Design review of a minibinder against a Carnobacterium acetyltransferase family protein

An arginine projected from a strand of the target, an acetyltransferase family protein from Carnobacterium, into a binding site that also held a loop aspartate and a helical tyrosine. The starting binder, a three-helix protein of 63 residues, laid its second helix across this mixture of charged and aromatic surface. All structures and binding effects described here were computed, and none came from an experiment.

Target sequence: MQKEFRKMVYNDLPAIKKYKEEFIKSEENMDGTGGLSAAVNIEEWFCRSVENENENSISDKLVPAIQYIYIDHSTNKIIGMLQLRLKLNQYLTSIGGHIGYSINPTERKKGYGKQMLKQALIEAKKQGLEKVLLTCDSDNQGSRKIIESNRGILEETIFNEERAKTINRYWIYLE

Starting binder sequence: MEDEIIKRIVEKFIEFLKENEFTGSLYAKAELLVEIMDDLGFPLKQQKKAVELFVEQVKKANK

A model of the two together, with the target as the first chain:
């Protein structure tokens, strides 16, 4: 009850702005936010994200996707953000996958990533997906634990030439 | 070395936009570039450099 995983709504924007500010302060990327770190106008970012839920908005999107937040109502603080992509294109089949997510820098190592992913998998099943692809750097112990705790099955490890790092590709079967 | 990687990413991104006939504003395209770089795991500092270079190249093309 105190914590809720749901689609973002317009009135969440003040909390989303504070979430963005935490990542700017820590100089970290913000996976699972549809480019929030580059948003000049957060209301326009919000509208583009909501429009991207619909396949009929094809001119400016990679794939249809839904933007979720994991919010703590006792503090009105966003613990994490997660984007669920409803389809994969060639790029997302290799890297990126169905789900990108981030955890507020101040809320890490409290089990929230595992909790958030578990709820996102329920939402993915409701969207008609039978399995979801997640990727993470092979050396990212935190992400690996989150994925494996949610029954992720390692399919393969690939080399990302641009970053000179190996990437683990996991499938989570929903049924 | 980092600058060359960022340059190559921006060049590939511009080609990707053309191939997929993206028509959104410069702001929408910058958000998309950062979304892709988030997925690829690039740190925020490199994302900022990429956006700057992308905006610069779009402005050149419009002259």
């Amino acid at each position: 009850m105190q914590k809720e995983f749901r689609k973002m709504v317009y009135n969440d924007l003040p909390a989303i702005k504070k979430y963005k500010e935490e990542f700017i302060k820590s100089e970290e990327n913000m996976d699972g936010t549809g480019g929030l770190s580059a948003a000049v106008n957060i209301e326009e970012w919000f509208c583009r994200s909501v429009e991207n839920e619909n396949e009929n908005s094809i001119s400016d999107k990679l794939v249809p996707a839904i933007q979720y937040i994991y919010i703590d109502h006792s503090t009105n603080k966003i613990i994490g953000m997660l984007q669920l992509r409803l389809k994969l294109n060639q790029y997302l089949t290799s890297i990126g996958g169905h789900i990108g997510y981030s955890i507020n820098p101040t809320e890490r190592k409290k089990g929230y990533g595992k909790q958030m992913l578990k709820q996102a998998l329920i939402e993915a099943k409701k969207q008609g997906l039978e399995k979801v692809l997640l990727t993470c750097d092979s050396d990212n112990q935190g992400s690996r634990k989150i994925i494996e705790s949610n029954r992720g099955i390692l399919e393969e490890t690939i080399f990302n030439e641009e970053r000179a790092k190996t990437i683990n590709r996991y499938w989570i079967y929903l049924e | 070395m980092e600058d060359e990687i960022i340059k190559r990413i921006v060049e590939k991104f511009i080609e990707f936009l053309k191939e997929n006939e993206f028509t959104g504003s410069l702001y929408a395209k910058a958000e998309l570039l950062v979304e892709i770089m988030d997925d690829l795991g690039f740190p925020l500092k490199q994302q900022k450099k990429a956006v700057e270079l992308f905006v610069e190249q779009v402005k050149k093309a419009n002259k």

On the binder's second helix, E35 and D39 paired with that arginine, target R85, and E31 paired with target R48. The binder's first helix reached target L62 and E162, while its third rested on target I24, E27 and E28.

The first design carried I5->V + E35->R + F42->L. Binder I5 had grazed target E162, E35 had lain against target G34 while pairing with R85, and loop residue F42 had contacted target N29, E162 and R163. Predicted engagement of the target waned sharply. No reliable pose emerged. Placing an arginine opposite target R85 plausibly turned attraction into repulsion, although the other substitutions may have contributed. The starting binder remained the running best.

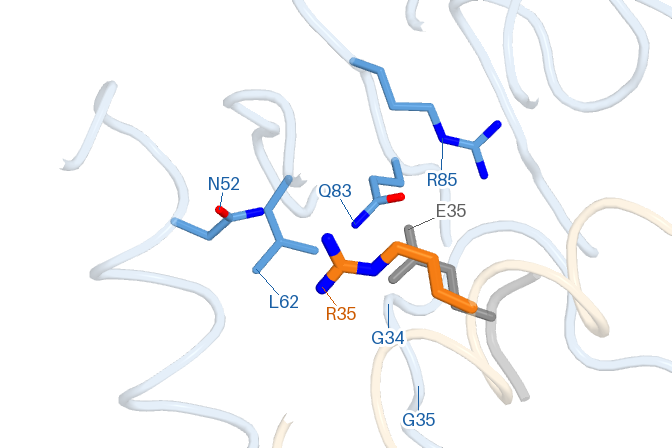
Binder E35->R is shown with the old side chain in gray, the new one in orange, and target residues including G34, Q83 and R85 in blue. These views use one predicted model apiece and draw its polar contacts as dashes; the text counts only contacts that most of the models share.

Next came G24->V + D39->M. Binder G24, in the first loop, had made a backbone hydrogen bond to target D60. D39 had paired with target R85, hydrogen-bonded to Y91 and touched G96, close to the like charge of target D31. Grafting these substitutions onto the running best greatly loosened its modelled grip. The binder could not be placed with confidence. Methionine cannot form the salt bridge, and valine may have strained a loop suited to glycine.

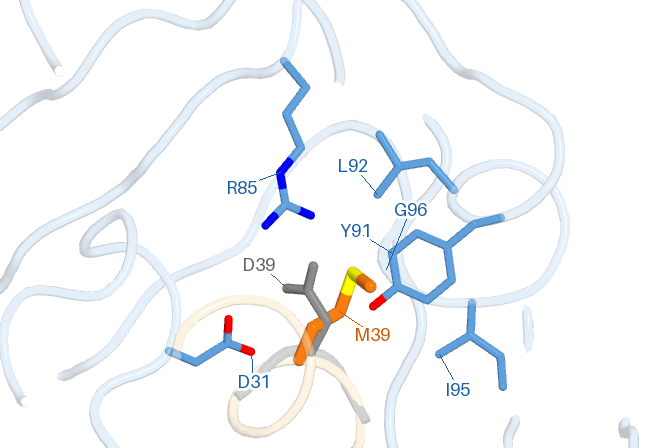
Binder D39->M is laid onto the earlier pose, among target D31, R85, Y91 and G96.

In N20->I + L40->Y, binder N20 on the first helix had lacked a steady partner, while L40 at the end of the second had rested against target Y91 and I95, its backbone bonded to R163. My read of the prediction was a probable gain in affinity. I20 settled against target K61 and L62 and made a backbone hydrogen bond to S59, and Y40 kept target I95 and R163. Binder F22 moved from target D60 to L62, while binder G24 and L32 lost their contacts. New nonpolar cover for the target loop around L62 was a likely benefit, but neither substitution was tested alone. This became the running best.

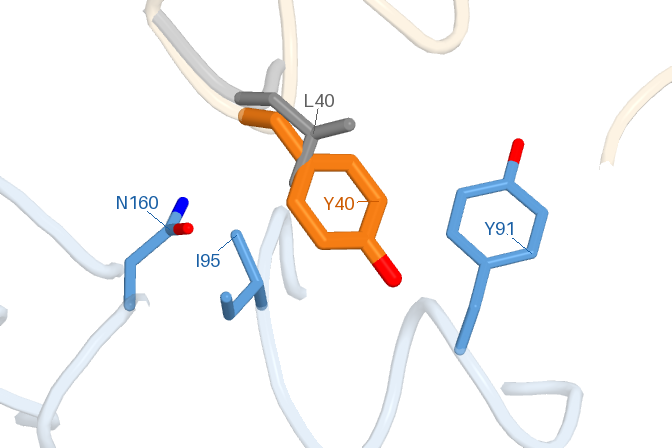
Binder L40->Y is shown beside target Y91, I95 and N160.

F22->Y + Y27->N + V34->A followed. Binder F22 had touched target L62, and on the second helix Y27 had touched target V40 and V34 had met target G35 and A38. This variant was predicted to bind the target better. Y22 stayed on L62, N27 kept V40 and added a hydrogen bond to target E44, and A34 only brushed the surface. Binder Q47 gained a hydrogen bond to target S37, while I20 lost its bond to target S59. The new polar contacts may have outweighed the reduced packing. All three substitutions were carried forward in the running best.

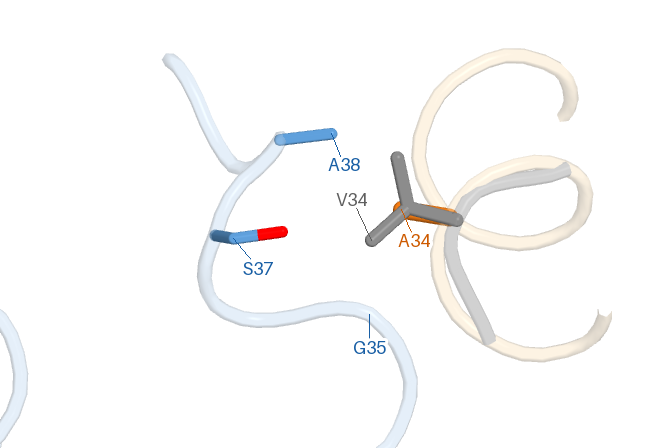
Binder V34->A is shown with target G35, S37 and A38.

The next design was I20->M + D38->Y. Binder I20 had leaned on target K61 and L62, and D38 on the second helix had hydrogen-bonded to the backbone of target M30 and touched D31. Once these substitutions were made, the binder was expected to grip far more loosely than the running best. There was no trustworthy pose to inspect, but a tyrosine ring may have been too large for the space beside that target loop.

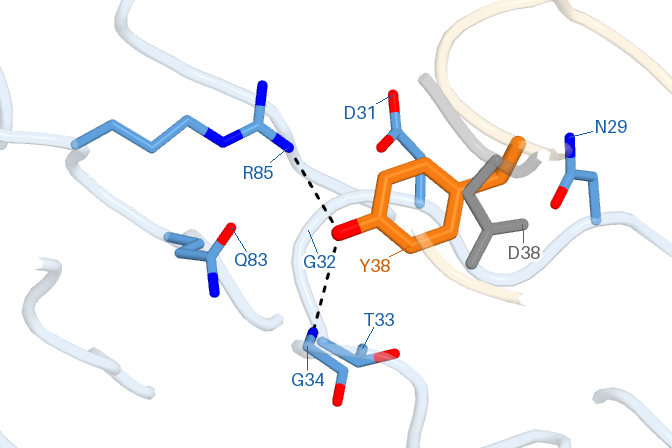
Binder D38->Y is shown near target N29, D31, T33 and R85.

R8->Y + Y40->Q replaced binder R8, which had no lasting contact from the first helix, and Y40, which in the running best lay against target Y91 and I95. Computed engagement of the target waned. Y8 reached target E162, and Q40 kept target I95 and the backbone bond to R163, but binder positions 36, 39 and 40 all stopped packing against target Y91. Uncovering that ring was the likeliest cost, suggesting that position 40 preferred a hydrophobic side chain.

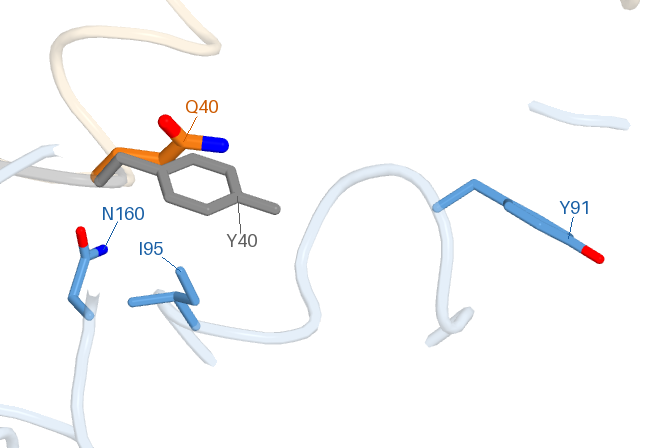
Binder Y40->Q is shown with target Y91, I95 and N160.

With I5->K + D38->W, the residues exchanged were binder I5, at the fringe of target E162, and D38, the partner of target M30 and D31. Adding the pair to the running best markedly loosened its predicted grip. K5 still only grazed E162. W38 lay against target D31, R85 and G100 without the bond to M30, and binder Y40 and F42 lost their contacts with target R163. The bulky indole probably pushed the neighbouring binder loop out of place.

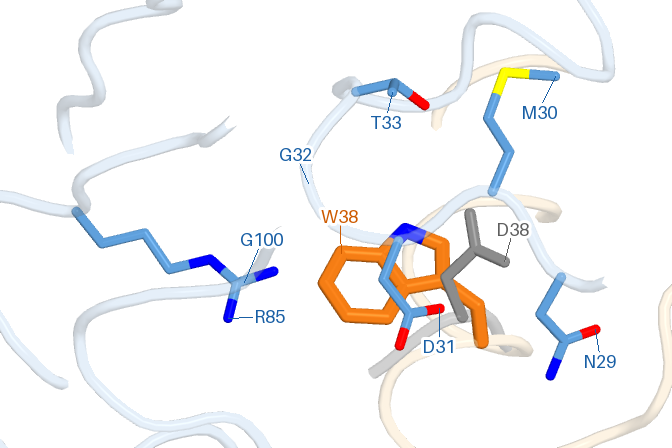
Binder D38->W is shown among target M30, D31, R85 and G100.

L44->V + V51->K altered the binder's third helix, where L44 had nestled against target I24, E27 and E28, and V51 had just reached target A38. I read the prediction as a large loss in affinity. No dependable complex was obtained. Valine has less reach than leucine and is less comfortable in a helix, while lysine at 51 could have disturbed the binder's own packing. The design did not separate these possibilities.

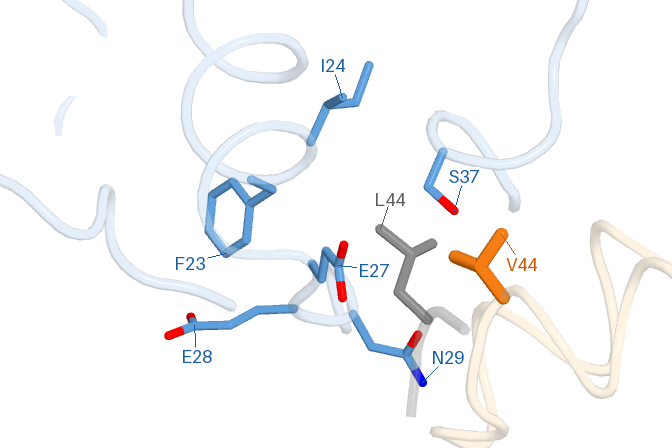
Binder L44->V is shown against target F23, I24, E27 and E28.

E2->D + R8->K changed first-helix binder residues that had no steady hold on the target. The variant was predicted to bind about as well as the running best. Neither new residue found a lasting partner, as seemed reasonable for charge-preserving substitutions outside the main interface. They were not carried forward.

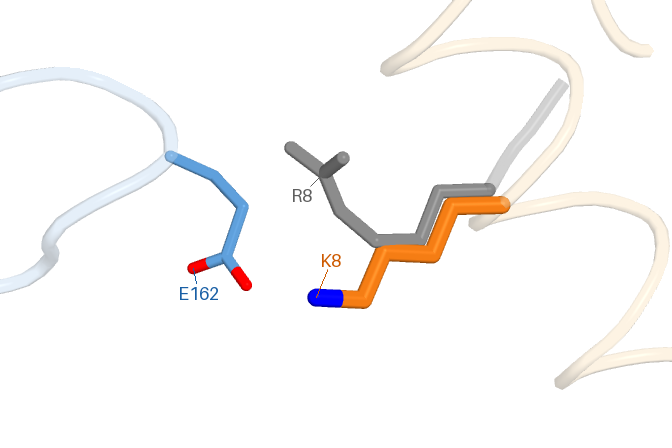
Binder R8->K is shown with target E162.

Another design combined R8->I + E31->D + D39->Y. Binder R8 had been free, E31 had paired with target R48 and lain against A39 and W45, and D39 had paired with target R85 beside Y91 and G96. With these in place, the modelled grip was much looser than that of the running best. The pose shifted, and I8 remained unengaged. The new aspartate held only target A39, while Y39 met target R85, L92, T93 and G96. Binder E35 took over target R48, but Y22 left target L62 and I36 left target Y91. Losing the original salt bridges probably let the helix slide.

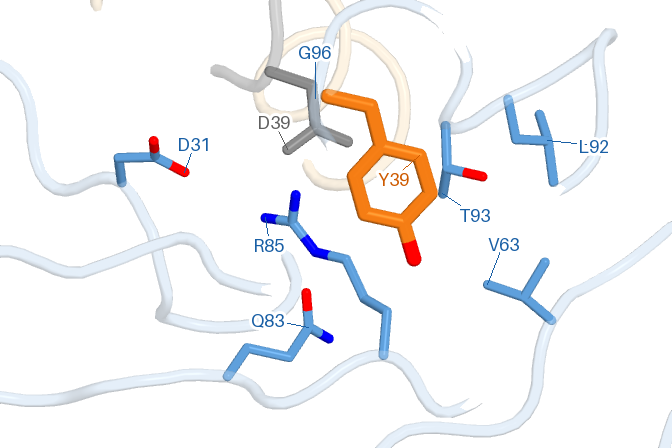
Binder D39->Y is shown among target R85, L92, T93 and G96.

In I6->V + R8->K + D38->S, only binder D38 had held steady contacts, with target M30 and D31. Predicted engagement persisted essentially unchanged, and the running best stood. V6 and K8 stayed free. S38 hydrogen-bonded to target D31, the backbone of binder L44 bonded to target N29, and binder D39 no longer sat close to the charge of D31. A small polar residue apparently made an even trade at position 38.

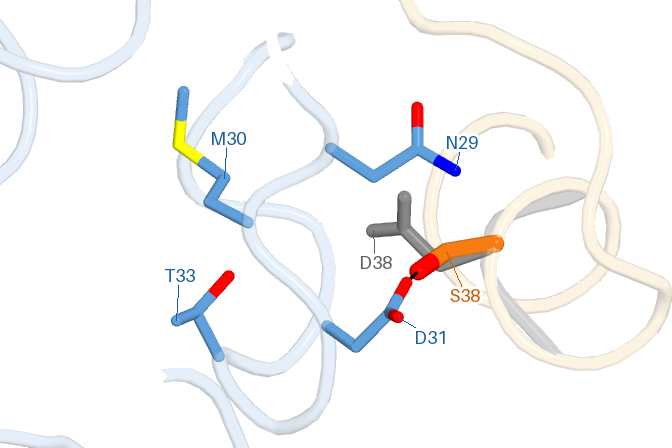
Binder D38->S is shown with target N29, M30, D31 and T33.

K12->R + Y22->P + N27->H came next. Binder K12 had formed a salt bridge with target E162, Y22 had covered target L62, and N27 had engaged target V40 and E44. Grafting these onto the running best severely loosened its computed grip. R12 kept the salt bridge, but P22 touched target I58 instead of L62, and H27 only skimmed target V40 and R48. Proline removed an aromatic ring and restricted the loop backbone, which may also have displaced the start of the second helix.

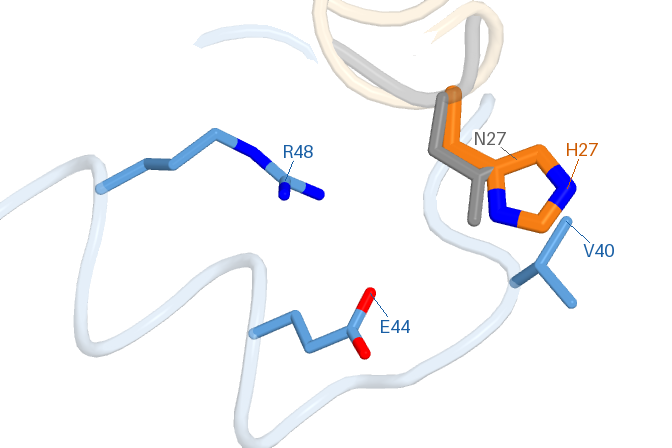
Binder N27->H is shown near target V40, E44 and R48.

R8->K + D38->S again replaced the unengaged binder R8 and the aspartate that had met target M30 and D31. My read was probably no real difference in predicted affinity, and the pair was not kept. S38 again bonded to target D31, binder Q47 bonded to target N29, and this time K8 formed a salt bridge with target E162. That bridge had been absent from the earlier K8 designs, so it was probably marginal.

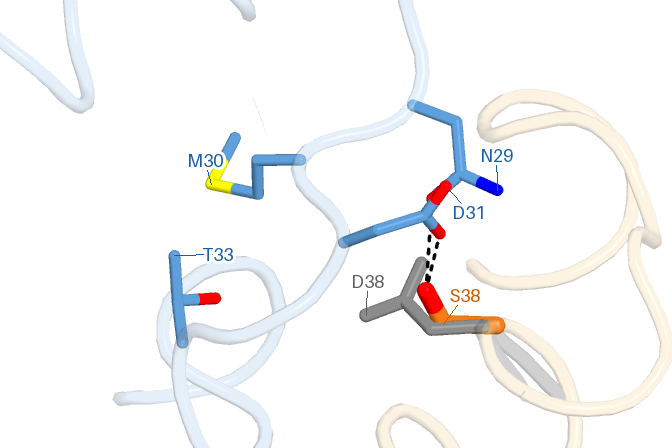
Binder D38->S is shown beside target N29, M30, D31 and T33.

A28->L + D39->R changed the second helix, where binder A28 had touched target R48 and D39 had paired with target R85. The variant was predicted to bind the target worse. L28 contacted target E44 and R48. R39 hydrogen-bonded to target Q83 and the backbone of T93, but brought a positive charge next to R85, and binder I36 and Y40 came away from target Y91. The added contacts seemingly could not repay the charge reversal and the lost packing.

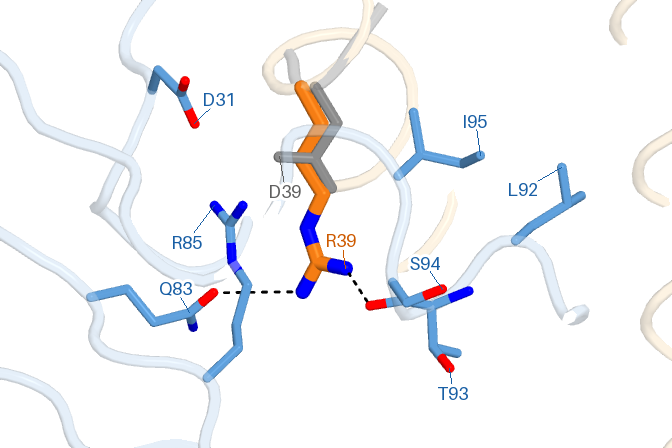
Binder D39->R is shown among target Q83, R85, T93 and I95.

In N27->H + F42->W, binder N27 had met target V40 and E44, and F42 had lain on target E162 and R163 with its backbone bonded to N29. Once both were replaced, the binder was expected to grip about as tightly as the running best, which was retained. H27 and W42 reproduced the old contacts. Histidine could therefore fit at 27, pointing suspicion toward the proline that had accompanied it earlier.

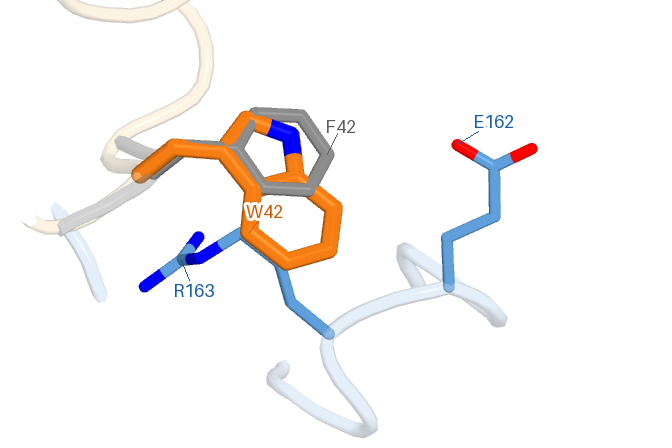
Binder F42->W is shown against target E162 and R163.

K12->R + I20->V involved the binder lysine that had paired with target E162 and the isoleucine that had covered target K61 and L62. Modelled engagement persisted at about the same level, leaving the running best in place. R12 preserved the salt bridge. V20 kept K61 and lost L62, but made a backbone hydrogen bond to target S59 that may have compensated.

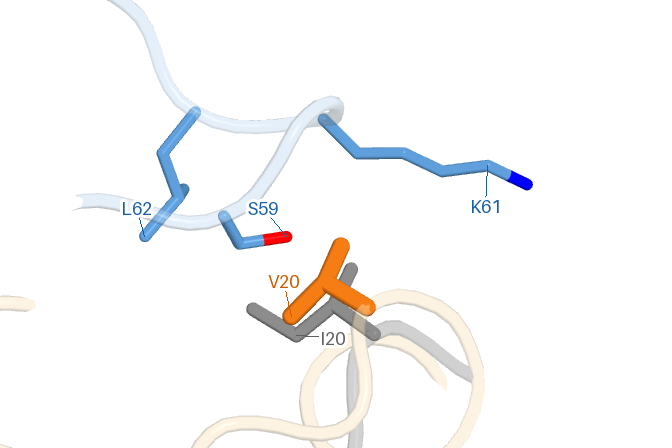
Binder I20->V is shown with target S59, K61 and L62.

N27->V + E31->D replaced binder N27, the partner of target V40 and E44, and E31, the partner of target A39, W45 and R48. Grafting the pair onto the running best greatly loosened its predicted grip, and no convincing pose was found. Valine could not supply a side-chain hydrogen bond to E44, and aspartate may have been too short to reach R48. Both designs containing E31->D fared badly, although neither isolated it.

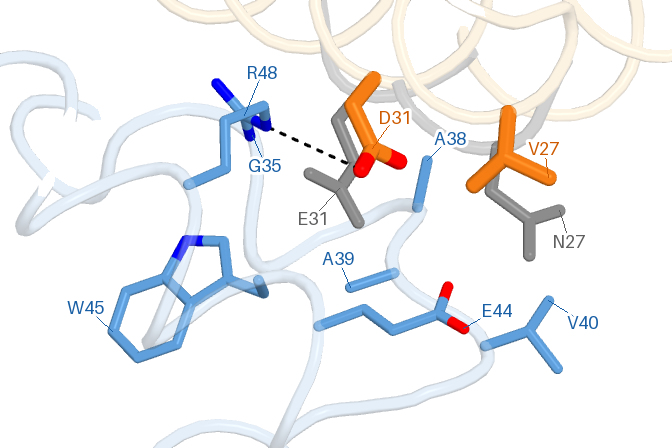
Binder N27->V + E31->D is shown with target A39, V40, E44, W45 and R48.

The best design overall carried N20->I + F22->Y + Y27->N + V34->A + L40->Y. It was predicted to bind better than the starting binder, and its interface was modelled with confidence.

Final binder sequence: MEDEIIKRIVEKFIEFLKEIEYTGSLNAKAELLAEIMDDYGFPLKQQKKAVELFVEQVKKANK

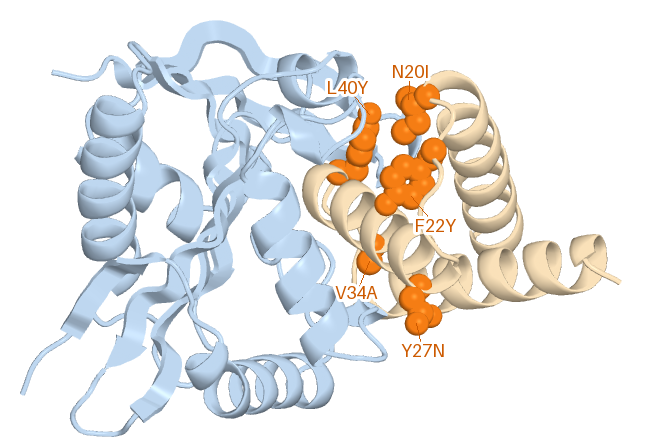
The whole final complex is shown with the target in pale blue, the binder in pale orange, and the side chains that differ from the start as orange spheres.

Taken together, the predictions favored a second helix with acidic side chains facing the target's arginines: glutamate at binder position 31 for target R48, and aspartate at 39 for target R85. Around these they favored hydrophobic cover, with binder F16, a branched nonpolar residue at 20 and an aromatic at 22 around target K61 and L62, binder I36 and Y40 over target Y91 and I95, and binder L44 beside target I24. The preferred binders also had a hydrogen-bond donor at 27 for target E44, a positive charge at 12 for target E162, an aromatic at 42 against target E162 and R163, and a small polar residue, aspartate or serine, at 38.

The predictions disfavored designs that removed or reversed the binder's charge at 39, put arginine at 35, shortened 31 or 44, placed a large ring at 38 or glutamine at 40, or restricted the first loop with proline at 22 or valine at 24. Because every design combined substitutions, these preferences for individual positions remained inferences.